Nanobody design against SpoVG

An arginine sits between a tyrosine and an aspartate on an exposed strand of SpoVG, a bacterial putative septation protein, presenting opposite charges side by side to the nanobody described here. All structures and changes in binding below are predictions, and none has been measured.

Target sequence: MEVTDVRVRKILTEGKMKAIVSVTLDNSFVIHDVKVVEGQNGLFVAMPSRKTPDGEYRDIAHPITASARELIQTAVLQAYAEAT

Starting nanobody: ELQLVESGGGLVQAGGSLTVSCAASGFTLSDYYTGWSRQAPGKERELVAYILYEDYTNYEDTVKGRFTISRDNAKNTLYLQMNSLKPEDTAMYYCARLNSRDGDPSYWGQGTQVTVSG

Numbering runs sequentially along each chain, without an antibody scheme, and residues belong to the nanobody unless assigned to the target. At the start, Tyr32 and Tyr33 in CDR1 meet target Arg58, Asp59 and Phe44. CDR2 reaches from target Asp59 to the helix bearing Arg69, while CDR3 meets target Glu56, Tyr57, Lys16 and Gln40. Each mutant is made from, and compared with, the best so far, called the working design.

Tyr53 to Arg in CDR2 with Gly103 to Leu in CDR3 ranks higher and becomes the working design. Arg53 turns a hydrogen bond to target Asp59 into a salt bridge, though it sits near the like charge of target Arg58. Leu103 rests against target Phe44, which glycine only grazes. Either change could account for the gain.

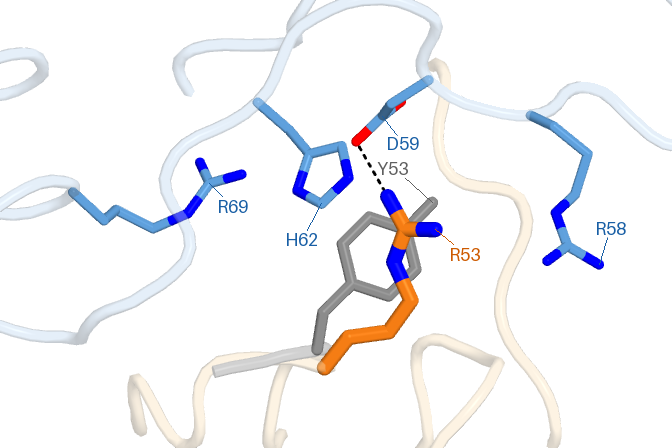
Tyr53 to Arg, with the old side chain gray, the new one orange, and target Arg58, Asp59, His62 and Arg69 blue. Dashes in these pictures mark polar contacts in a single prediction; the text goes by what most predictions agree on, which may be fewer bonds.

Ser100 to Glu in CDR3 is expected to enhance affinity and is kept. Serine hydrogen bonds to the backbone of target Tyr57. Glutamate instead bonds to the backbone of target Asp59 and forms a salt bridge with target Arg58, which apparently outweighs having the aspartate's negative charge nearby.

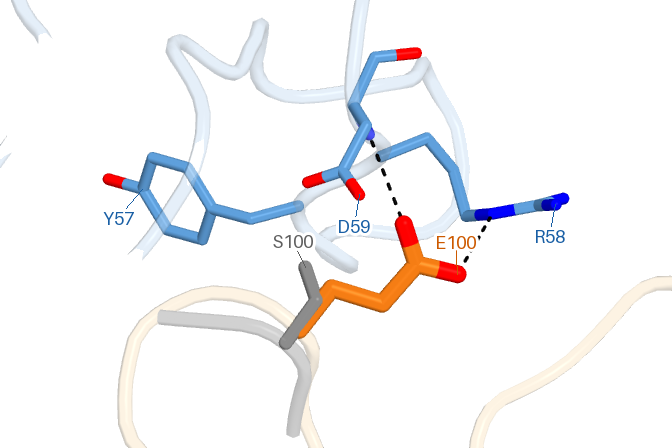
Ser100 to Glu beside target Tyr57, Arg58 and Asp59.

Combining Tyr56 to Phe in CDR2 with Glu100 to Ser and Arg101 to Trp in CDR3 greatly reduces predicted binding. Phe56 lacks the hydroxyl that bonds to target Gln73, and Ser100 gives up the salt bridge. Trp101 reaches target Met17 but loses a hydrogen bond to target Tyr57. These polar losses may add up.

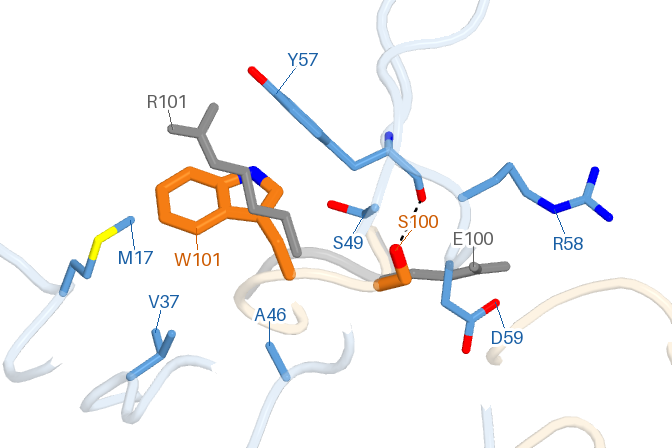
Glu100 to Ser and Arg101 to Trp near target Met17, Tyr57 and Arg58.

The mutant with Arg101 to Tyr and Asp102 to Tyr ranks lower. Tyr101 adds contact with target Met17 and Lys35, and Tyr102 lies against target Lys16, which aspartate only brushes. The extra packing may not repay the lost charges and hydrogen bond to target Tyr57.

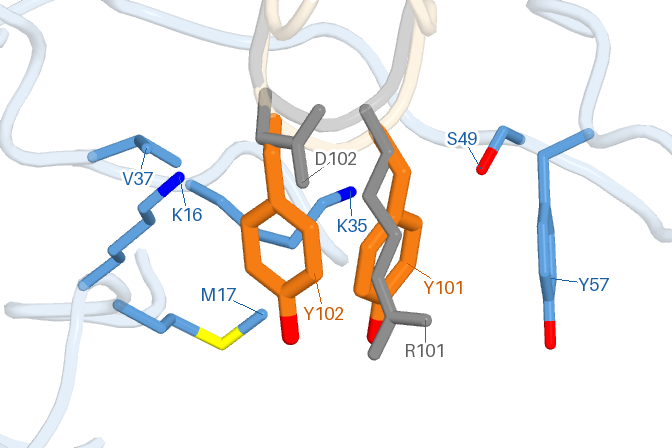
Arg101 to Tyr and Asp102 to Tyr near target Lys16, Met17, Lys35 and Tyr57.

With Tyr33 to Lys, Tyr50 to Ile and Arg53 to Gly, predicted binding falls sharply. Lys33 pairs with target Asp59, but gives up the ring's contact with target Phe44 and brings positive charge near target Arg69. Gly53 loses the salt bridge and packing, while Ile50 removes only a marginal CDR2 contact.

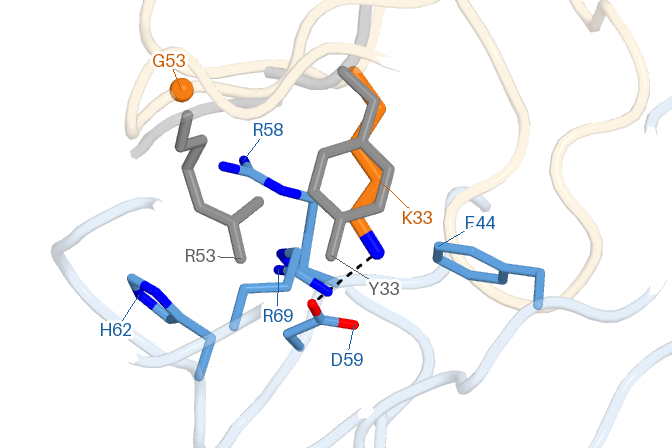
Tyr33 to Lys and Arg53 to Gly among target Phe44, Asp59, His62 and Arg69.

Tyr32 to Glu, Glu54 to Thr and Glu100 to Trp together rank far lower. The original residues, one in each CDR, hold target Arg58 and Arg69 through packing, hydrogen bonds and salt bridges. The mutant cannot be placed reliably on the target, so its own contacts are unknown.

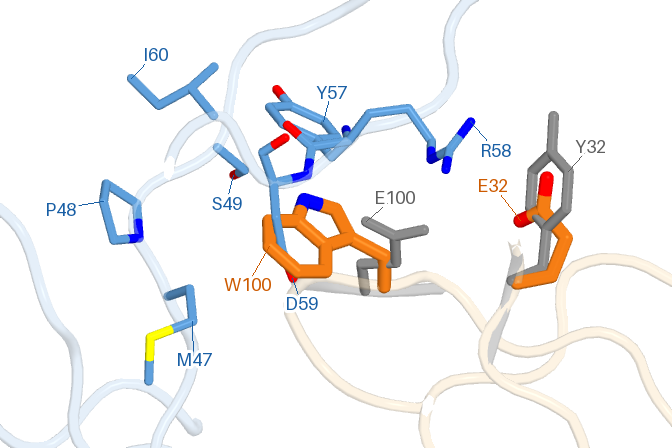
Glu100 to Trp and Tyr32 to Glu, laid onto the earlier design's pose near target Tyr57, Arg58 and Asp59.

Tyr32 to His with Arg53 to Lys leaves predicted binding essentially unchanged, and the working design stands. Histidine, another polar ring, still lies against target Arg58 and hydrogen bonds to it, while lysine preserves the salt bridge to target Asp59.

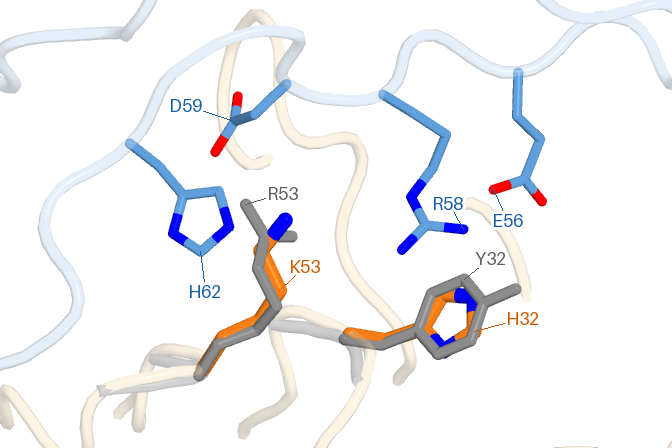
Arg53 to Lys and Tyr32 to His beside target Arg58, Asp59 and His62.

Arg53 to Tyr, with Asn99 to Asp and Ser106 to Leu in CDR3, improves predicted binding, and all three are carried forward. Tyr53 rests on target Asp59 and His62, shedding both the salt bridge and the like charge beside target Arg58. Asp99 makes no lasting contact and Leu106 only skims target Glu56, but Asp102 now pairs with target Lys16. No single change can be credited.

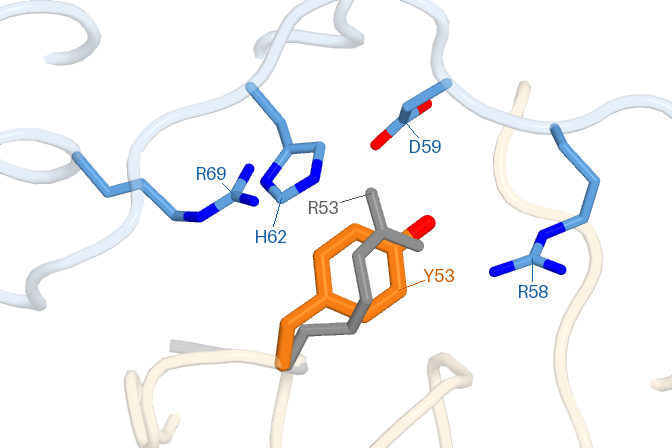
Arg53 to Tyr near target Arg58, Asp59 and His62.

Glu54 to Thr alone is expected to reduce affinity. Threonine stays against target Ile64 and Thr65 and gains a backbone hydrogen bond with target Ala66, but loses the packing and salt bridge to target Arg69. Glutamate's reach and charge probably matter here.

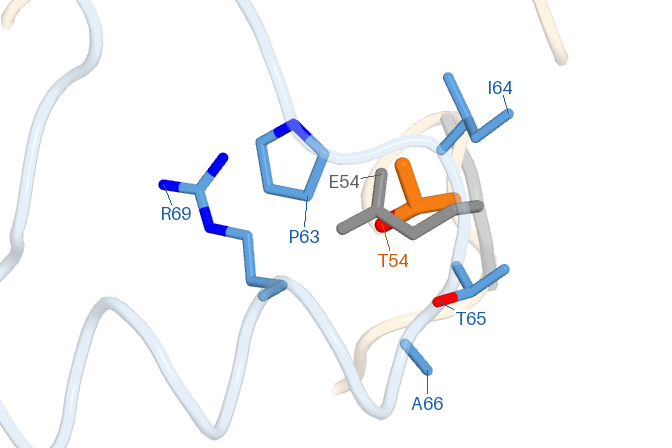
Glu54 to Thr beside target Ile64, Thr65, Ala66 and Arg69.

A mutant carrying Tyr33 to Ile, Glu100 to Tyr and Tyr107 to Lys ranks much lower. It replaces side chains that engage target Phe44, Asp59 and Arg58, along with the CDR3 tyrosine that hydrogen bonds to target Glu56. Its modelled position is too uncertain to show which loss matters.

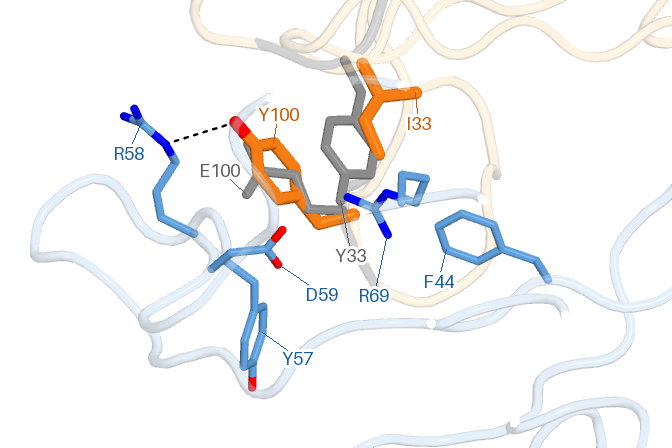
Glu100 to Tyr and Tyr33 to Ile with target Phe44, Arg58 and Asp59.

Tyr53 to Phe with Tyr56 to Leu strongly reduces predicted binding. Phe53 keeps contact with target His62 but not Asp59, and Leu56 stays on the helix without bonding to target Gln73. The intervening Glu54 also loses its salt bridge to target Arg69, suggesting that one or both tyrosines help position CDR2.

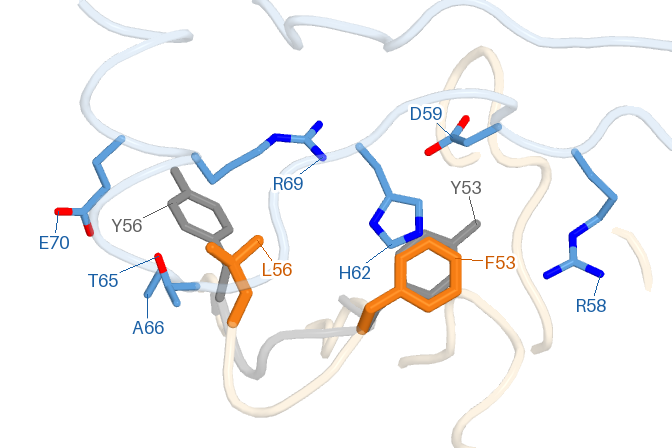
Tyr56 to Leu and Tyr53 to Phe near target Asp59, His62, Ala66 and Arg69.

Asp104 to Glu in CDR3 ranks about level with the working design and is not adopted. Either acid forms a salt bridge with target Lys16, whose flexible side chain probably accommodates the extra length.

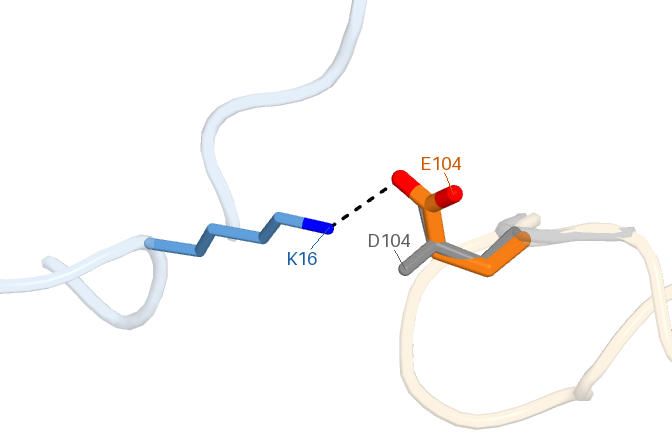
Asp104 to Glu beside target Lys16.

For Tyr53 to Trp with Glu100 to Lys, expected affinity is much reduced. Trp53 retains the tyrosine's packing and adds a hydrogen bond to target His62. Lys100 still touches target Arg58 but cannot pair with its charge, and loses the bond to the target backbone, making it the likelier cause.

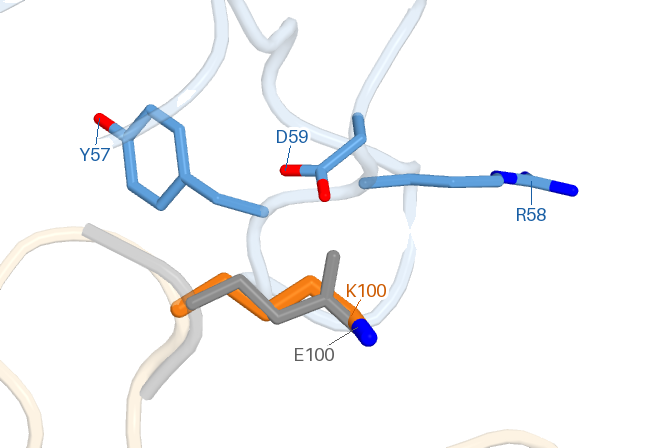
Glu100 to Lys beside target Tyr57, Arg58 and Asp59.

On its own, Arg101 to Trp ranks lower. Arginine lies against target Tyr57, and tryptophan extends that packing to target Lys16, Met17 and Val37. The contacts do not explain the drop, but covering more target surface is evidently not enough.

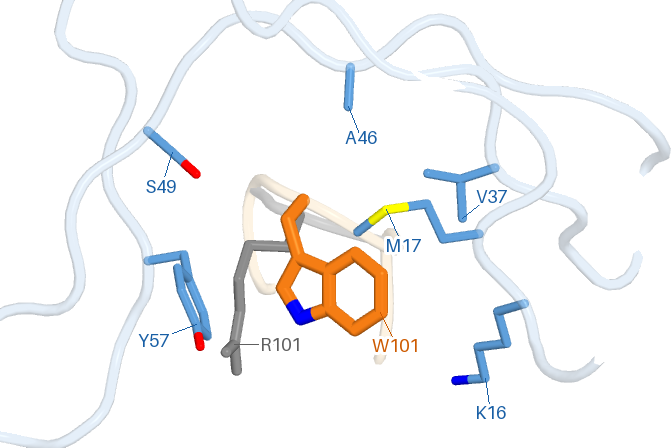
Arg101 to Trp among target Lys16, Met17, Val37 and Tyr57.

Glu100 to Arg with Asp102 to Asn brings a large reduction in predicted binding. Arg100 lies along target Tyr57 and Arg58, while neutral Asn102 scarcely meets the target. The salt bridges to target Arg58 and Lys16 both disappear, a plausible reason for the fall.

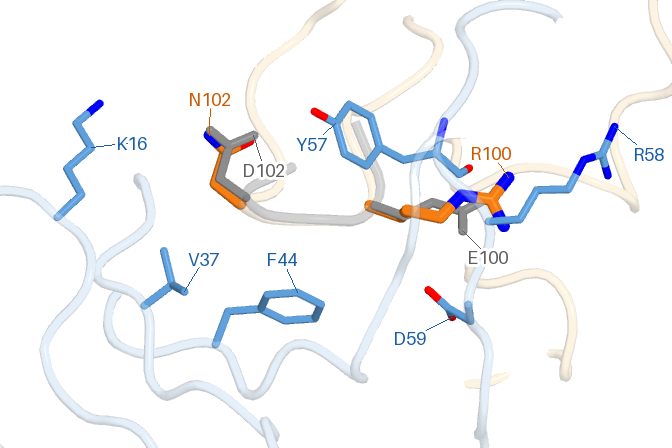
Glu100 to Arg and Asp102 to Asn near target Lys16, Val37, Tyr57 and Arg58.

Arg101 to Tyr by itself is expected to reduce affinity. The ring keeps contact with target Tyr57 and adds target Met17 and Lys35, so no lost contact accounts for the result. Arginine's charge or flexibility may suit this position better than either aromatic residue.

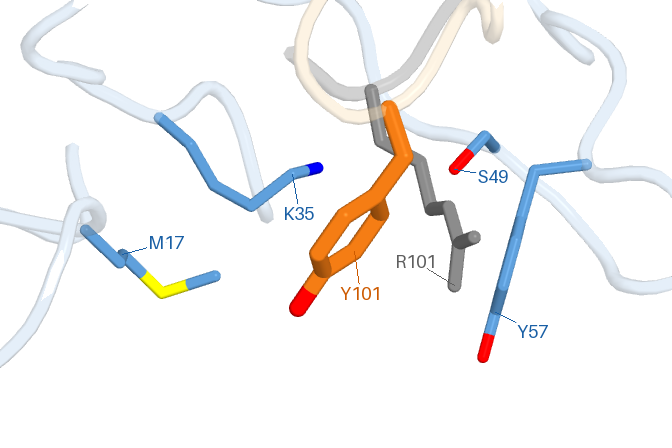
Arg101 to Tyr among target Met17, Lys35 and Tyr57.

Together, Asp31 to Gly, Tyr32 to Lys and Arg97 to Lys rank lower. Gly31 in CDR1 keeps its backbone bond to target Arg58, and Lys97 in CDR3 keeps the salt bridge to target Glu56. Suspicion falls on Lys32, which replaces a hydrogen-bonding ring with a like charge beside that arginine.

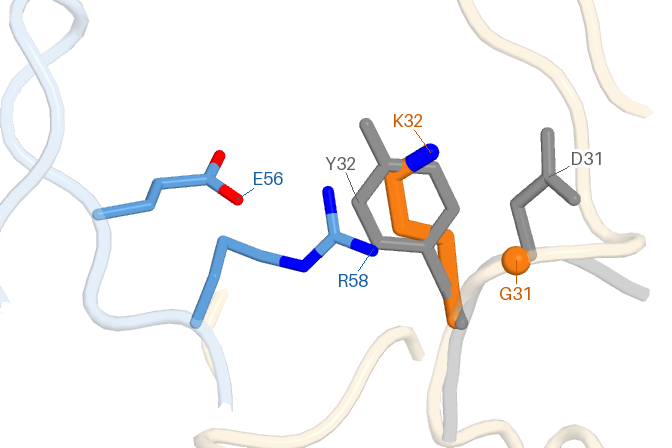
Tyr32 to Lys and Asp31 to Gly near target Glu56 and Arg58.

With Leu52 to Phe, Tyr56 to Phe and Arg101 to Trp, predicted binding is greatly reduced. Beforehand, Leu52 and Tyr56 in CDR2 both lean on target Arg69, but the mutant yields no trustworthy arrangement to compare. Trp101 is unfavorable alone, and the CDR2 changes may deepen the loss.

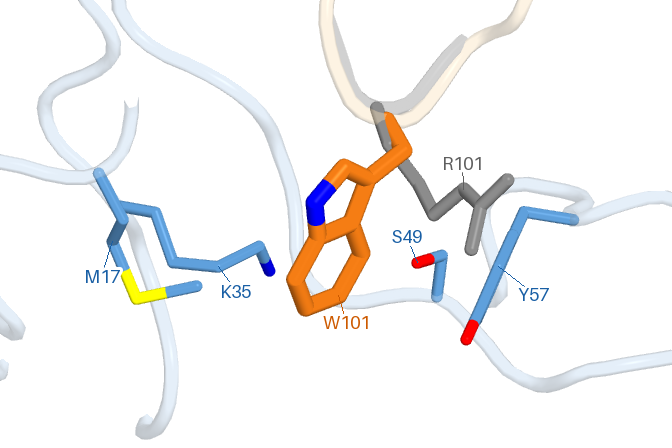
Arg101 to Trp with target Met17, Lys35 and Tyr57.

The best design overall carries Asn99 to Asp, Ser100 to Glu, Gly103 to Leu and Ser106 to Leu, with position 53 back at tyrosine. It ranks far higher than the start, and its interface is predicted with moderate confidence.

Final nanobody: ELQLVESGGGLVQAGGSLTVSCAASGFTLSDYYTGWSRQAPGKERELVAYILYEDYTNYEDTVKGRFTISRDNAKNTLYLQMNSLKPEDTAMYYCARLDERDLDPLYWGQGTQVTVSG

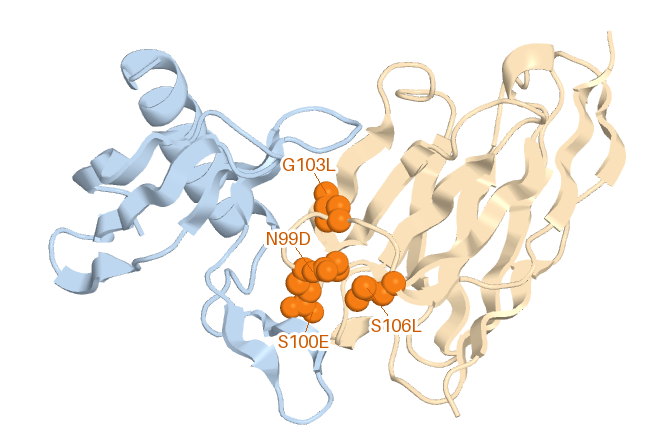
The final complex, with the target pale blue, the nanobody pale orange and side chains that differ from the start as orange spheres.

The predictions favor acidic side chains facing the target's positive charges. Single changes support Glu100 against target Arg58 and Glu54 against target Arg69. Asp102 and Asp104 pair with target Lys16, and glutamate serves about as well at 104. Arg101, against target Tyr57, is preferred over tyrosine or tryptophan.

Combined changes suggest, less firmly, a polar ring at 32 for target Arg58, Tyr33 and Leu103 on target Phe44, and Tyr56 with its hydroxyl toward target Gln73. Position 53 accommodates tyrosine, arginine or lysine against target Asp59 and His62. The predictions argue against positive charge at 32 or 100, stripping hydroxyls from the contacting CDR2 tyrosines, and trading charged or hydrogen-bonding side chains for bulk alone.